Designing a minibinder against methionine--tRNA ligase

The target is methionine--tRNA ligase, possibly a single domain of it: MNMSEPVSFKDFKKLDFRVSTVKKVEQVPGSDKLYRMQVDIGDKTIQIVTGLIEYYEPEELQDKRIIVCTNLAPAKIFGQLSEGMLLAAETPEGDLALLTTDKDIKNGAKIT

The starting binder has 82 residues: MSVMEELKELVRFLIENPEEISQEQWWKVDDLSMELVEKGEVKLDELVDIFPNAFPASREEVVEDYKKLLAYLEEKEKELNQ

Folding the sequences together gives this model.
Amino acid sequence: MNMSEPVSFKDFKKLDFRVSTVKKVEQVPGSDKLYRMQVDIGDKTIQIVTGLIEYYEPEELQDKRIIVCTNLAPAKIFGQLSEGMLLAAETPEGDLALLTTDKDIKNGAKIT
Amino acid sequence: MSVMEELKELVRFLIENPEEISQEQWWKVDDLSMELVEKGEVKLDELVDIFPNAFPASREEVVEDYKKLLAYLEEKEKELNQ
Repeated sequence: MNMSEPVSFKDFKKLDFRVSTVKKVEQVPGSDKLYRMQVDIGDKTIQIVTGLIEYYEPEELQDKRIIVCTNLAPAKIFGQLSEGMLLAAETPEGDLALLTTDKDIKNGAKIT
Repeated sequence: MSVMEELKELVRFLIENPEEISQEQWWKVDDLSMELVEKGEVKLDELVDIFPNAFPASREEVVEDYKKLLAYLEEKEKELNQ
């Protein structure tokens, strides 16, 4: 299955990626798989619903710098509003790591 | 009409009429599914397993997820009816 087609630079620039900070992490009630997180994207805090429970403990996520696409259309995911998507790298072996910045930089910084 | 029947009818309709899939319909499917979870008729983490793509890239992907959901609901309905 071919999932990768060329994307124009114009289309790529439509995505708004921000350095963001995890402010609160909760398990979604009734789920052993999902967190709901409150994430400060610079000018506001948004909710993100994500399946990170098997990869990260809440303590590892608290105050963590992550990269978020902030301008996706909101989704309702298992009764929870999700207002953005965090970025993670995954291997075929099932390892997962969240993207962050190499150096300390201001929260809300735009990714270019 | 029960929540189970309402959800099955909606999902079947959307599978057969993929052009009708919208954010409003997606949210309605989610709402009805959560009603079934609240009533104990389906399990939340089993629904999580059905929807591996929280943001599907195409209407075709949504239809495939809905086909899995419909099959799951039919199986759960059989279990409820003993």

The site centres on two stretches of the target, the V28–L34 loop and the strands and loops from L72 to M85. The binder meets them with helix 2, helix 3 and the loop that follows. All structures and effects here come from comparing predicted models of the interface, and none is measured. Mutations always refer to the binder.

What does W27D do in helix 2, where tryptophan lies against target K76 and L81?

Result: Predicted affinity is about the same, and the starting design stays. Aspartate loses L81 but still touches K76 and hydrogen-bonds to its backbone, perhaps an even trade.

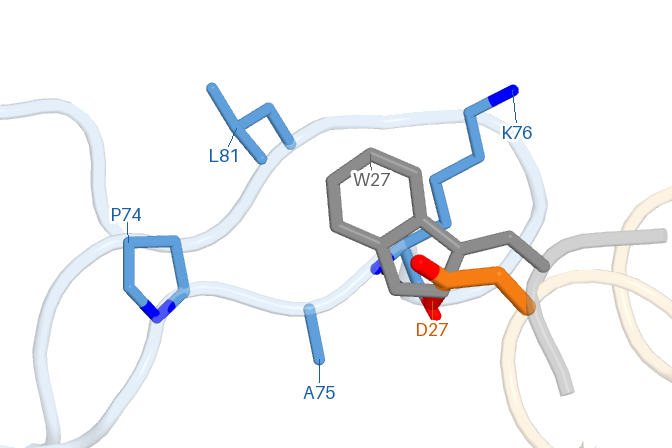
W27D beside target K76 and L81, with the old side chain gray, the new one orange and target residues blue. The close-ups each come from a single predicted structure, whose polar contacts are dashed; a bond that most other predictions lack is treated as absent in the text.

Binder loop residue F55 touches target L72, A75 and M85. How does F55R fare?

Result: It is predicted to boost binding and is carried forward. Arginine keeps L72 and A75 and hydrogen-bonds to the backbone of target A73 and S82. These bonds probably outweigh losing both the M85 contact and binder Q23's bond to target P74.

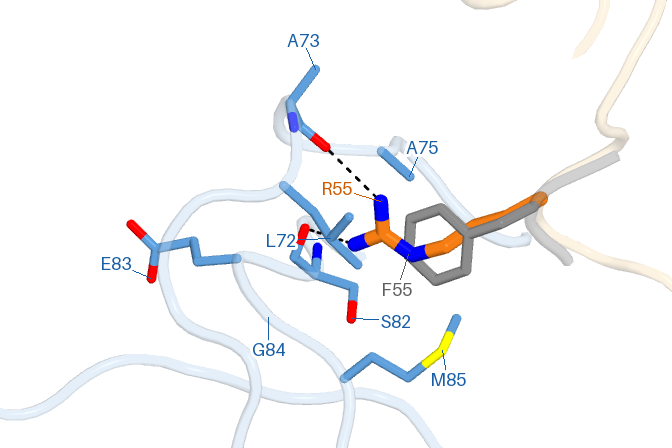
F55R among target L72, A73, A75, S82 and M85.

In the same loop, F51 rests on target F78. What follows from F51M?

Result: The modelled interaction gets stronger, making F51M+F55R the best design so far. Methionine still meets F78, and binder R55 gains a hydrogen bond to the backbone of target G84. A flexible side chain may let the loop settle better.

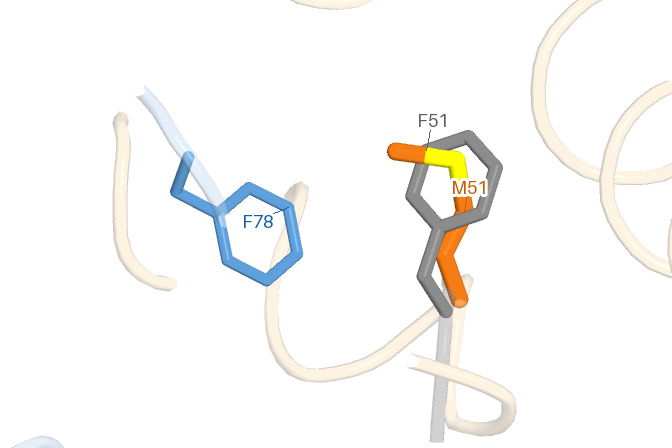
F51M next to target F78.

D45 in helix 3 hydrogen-bonds to target S31 and the D32 backbone and touches K33, but sits near D32's like charge. What does D45L do?

Result: Predicted affinity falls, so D45 stays. Leucine touches S31 and D32 without hydrogen bonds, and binder L44 loses target S31. A larger, nonpolar group probably suits this polar loop poorly.

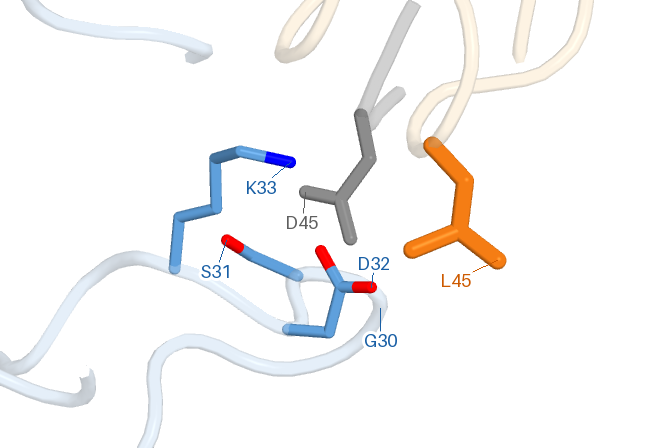
D45L facing target S31, D32 and K33.

Neighbouring binder residue L44 contacts target G30, S31 and F78. How does L44H compare?

Result: This candidate is expected to reduce affinity and is dropped. Histidine retains G30 and F78 but not S31, so its polar ring may fill the space less well.

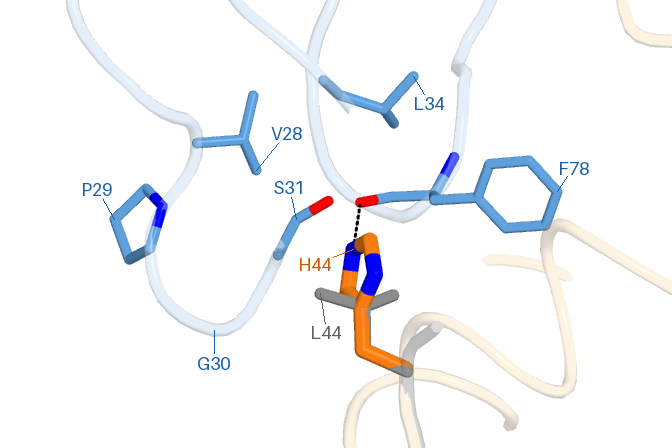
L44H near target G30, S31 and F78.

What if D45W replaces the aspartate that bonds to target S31 and D32?

Result: The modelled interaction gets much weaker, and D45 remains. Tryptophan only grazes target G30. Binder L44 loses target S31 and binder R55 loses target G84, although binder Q23 regains its bond to target P74. The bulky ring probably fits badly enough to shift the wider interface.

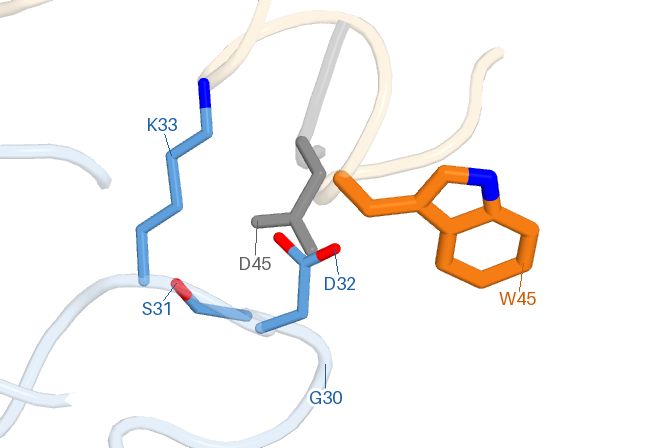
D45W alongside target G30 to K33.

How does L44Y fare in place of the leucine lying against target G30, S31 and F78?

Result: Predicted binding is essentially unchanged, so leucine stays. Tyrosine keeps those contacts, reaches target V28 and L34, and hydrogen-bonds to the F78 backbone. The contacts do not explain why no gain follows.

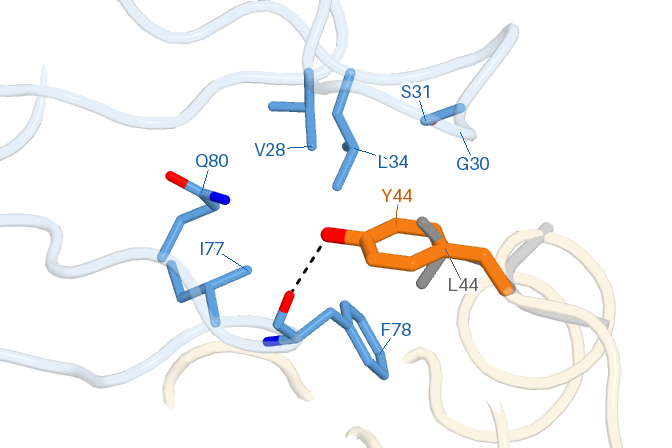
L44Y amid target V28, G30, S31, L34 and F78.

What comes of D45T, given aspartate's hydrogen bonds to target S31 and D32?

Result: Predicted affinity holds roughly steady, and the mutation is not adopted. Threonine merely brushes target G30, so those bonds appear dispensable, perhaps because the repulsion from D32 goes too. Small size and polarity seem to matter more here.

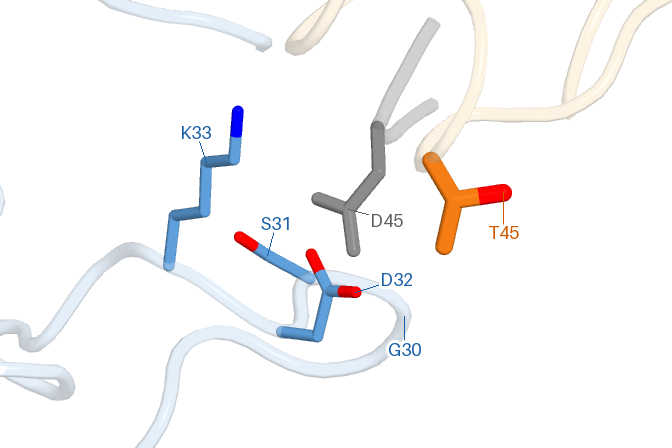
D45T opposite target G30 to K33.

M34 in helix 2 sits against target F78 and G79. What is the effect of M34H?

Result: It is predicted to impair binding and is set aside. Histidine keeps both contacts and binder S33 gains target F78, but binder V48 loses target K33 and binder R55 its bond to target G84. The rigid ring may alter how the binder sits.

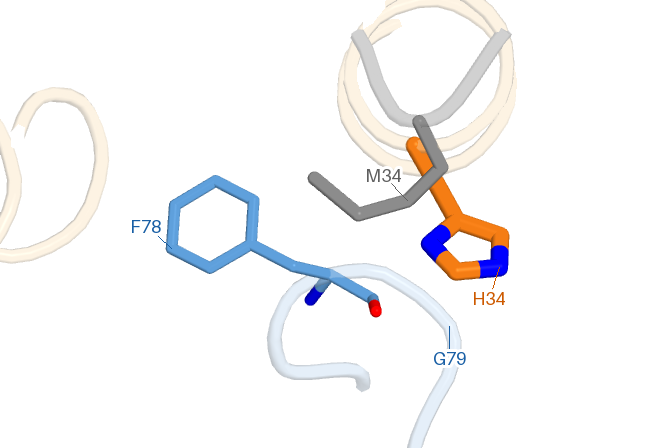
M34H by target F78 and G79.

Binder loop residue A54 touches target I77. What happens with A54M?

Result: Predicted affinity rises, and A54M joins the best design so far. Methionine keeps I77 and extends to target L34 and T50, probably filling largely nonpolar space that alanine cannot reach.

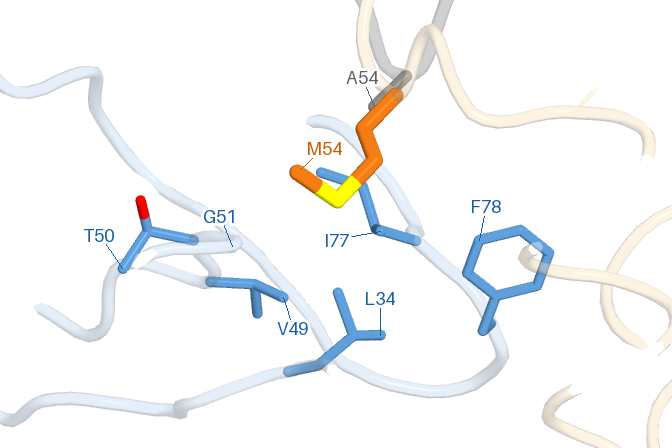
A54M with target L34, T50 and I77.

S2, near the binder's N terminus, has no consistent target contact. Does S2T change anything?

Result: The modelled interaction stays much the same, and S2 is retained. Threonine likewise finds no lasting partner on the target.

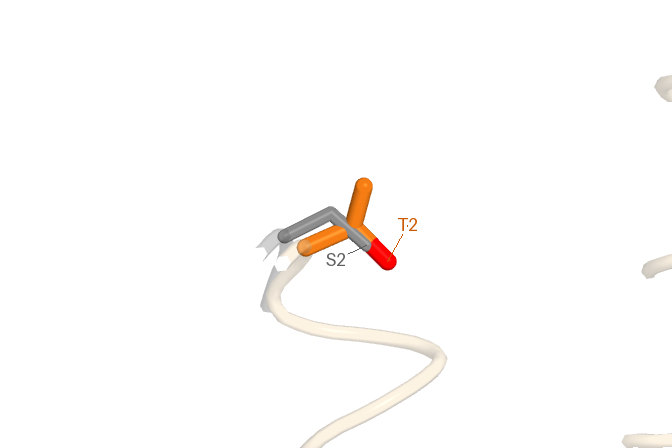
S2T, with no target residue close enough to show.

E9 in helix 1 does not steadily engage the target. How does E9A fare?

Result: Expected affinity hardly moves, so E9 stays. Alanine is also off the interface, and a new contact between binder D49 and target K33 brings no evident benefit.

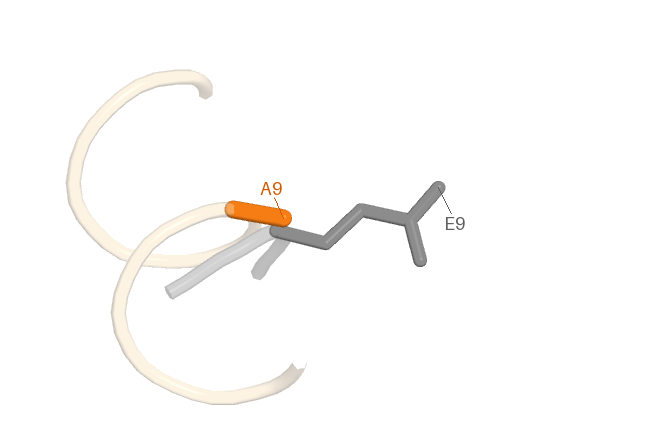
E9A, with no target residue nearby.

D65 in helix 4 lacks a stable partner on the target. What does D65N do?

Result: It is expected to enhance affinity and is kept. Asparagine makes no lasting contact either. Elsewhere, binder W26 hydrogen-bonds to the target K76 backbone, binder D49 settles against target K33, and binder M54 trades target T50 for F78. The effect seems indirect, and its cause is unclear.

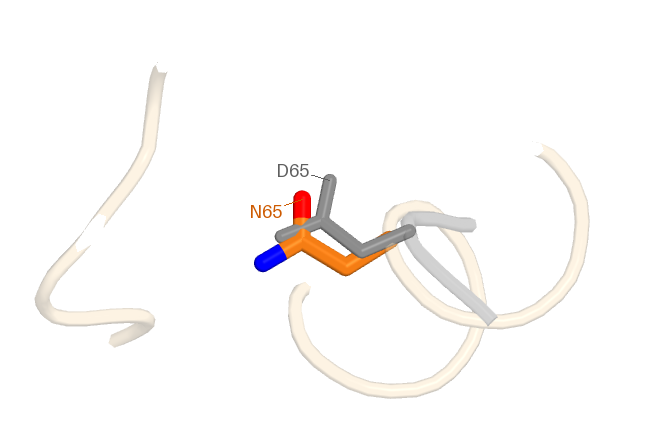
D65N, with no target residue in range.

Binder R55 now touches target A75 and bonds to the backbone of A73, S82 and G84. What follows from R55E?

Result: This candidate is predicted to diminish binding and is discarded. Glutamate lies against target I77 and M85 without those bonds, probably because it cannot donate hydrogen bonds to backbone carbonyls.

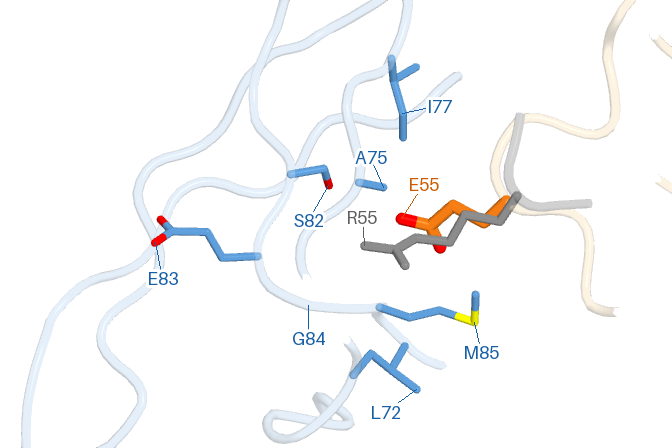
R55E among target A75, I77, S82, G84 and M85.

D31 in helix 2 forms a salt bridge with target K76. How does D31Y compare?

Result: The modelled interaction gets weaker, so D31 stays. Tyrosine has no regular contact with the target, and the lost charge pair is the likely cost.

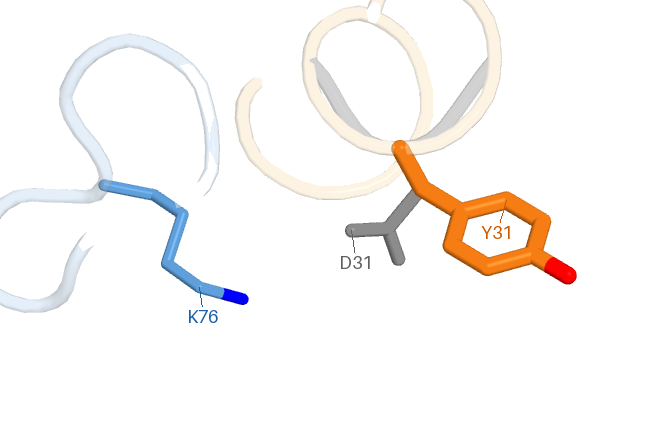
D31Y near target K76.

What if R55F puts the original phenylalanine in place of the arginine bonded to target A73, S82 and G84?

Result: Predicted affinity falls, and arginine is retained. Phenylalanine contacts target A75, I77 and M85, but nonpolar packing apparently cannot replace the backbone bonds.

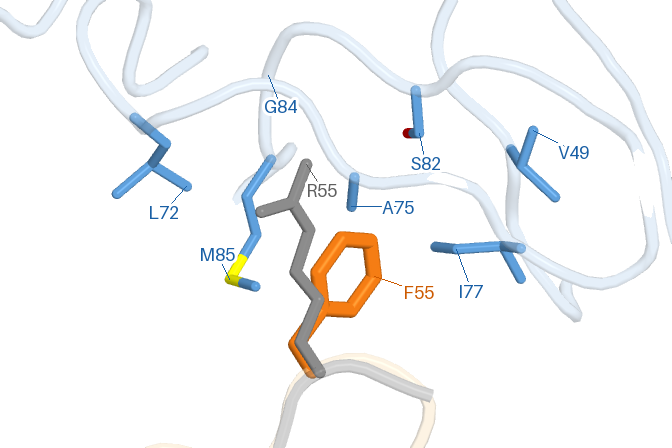
R55F beside target A75, I77, S82, G84 and M85.

The best design overall is F51M+A54M+F55R+D65N, predicted to bind far better than the start, with a confidently modelled interface: MSVMEELKELVRFLIENPEEISQEQWWKVDDLSMELVEKGEVKLDELVDIMPNMRPASREEVVENYKKLLAYLEEKEKELNQ

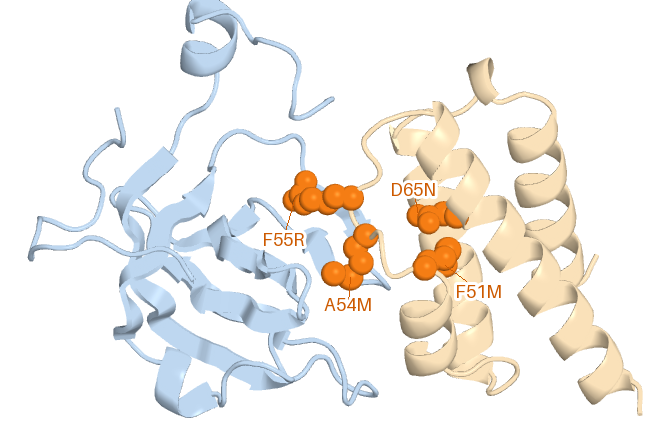
The final complex, with the target pale blue, the binder pale orange and the mutated side chains as orange spheres.

Against this target, the predictions favor nonpolar side chains around target F78, supplied by binder M34, L44, L47, V48, M51 and M54. Methionine is preferred to phenylalanine at 51 and to alanine at 54, while 44 accepts leucine or tyrosine. They also favor arginine at 55 to bond with the target backbone, aspartate at 31 to pair with target K76, a small polar residue at 45 and, for unclear reasons, asparagine at 65. Binder Q23, W26 and D30 bond to the target backbone too, but their importance is untested. The models argue against leucine and especially tryptophan at 45, histidine at 34 or 44, tyrosine at 31, and glutamate or phenylalanine at 55.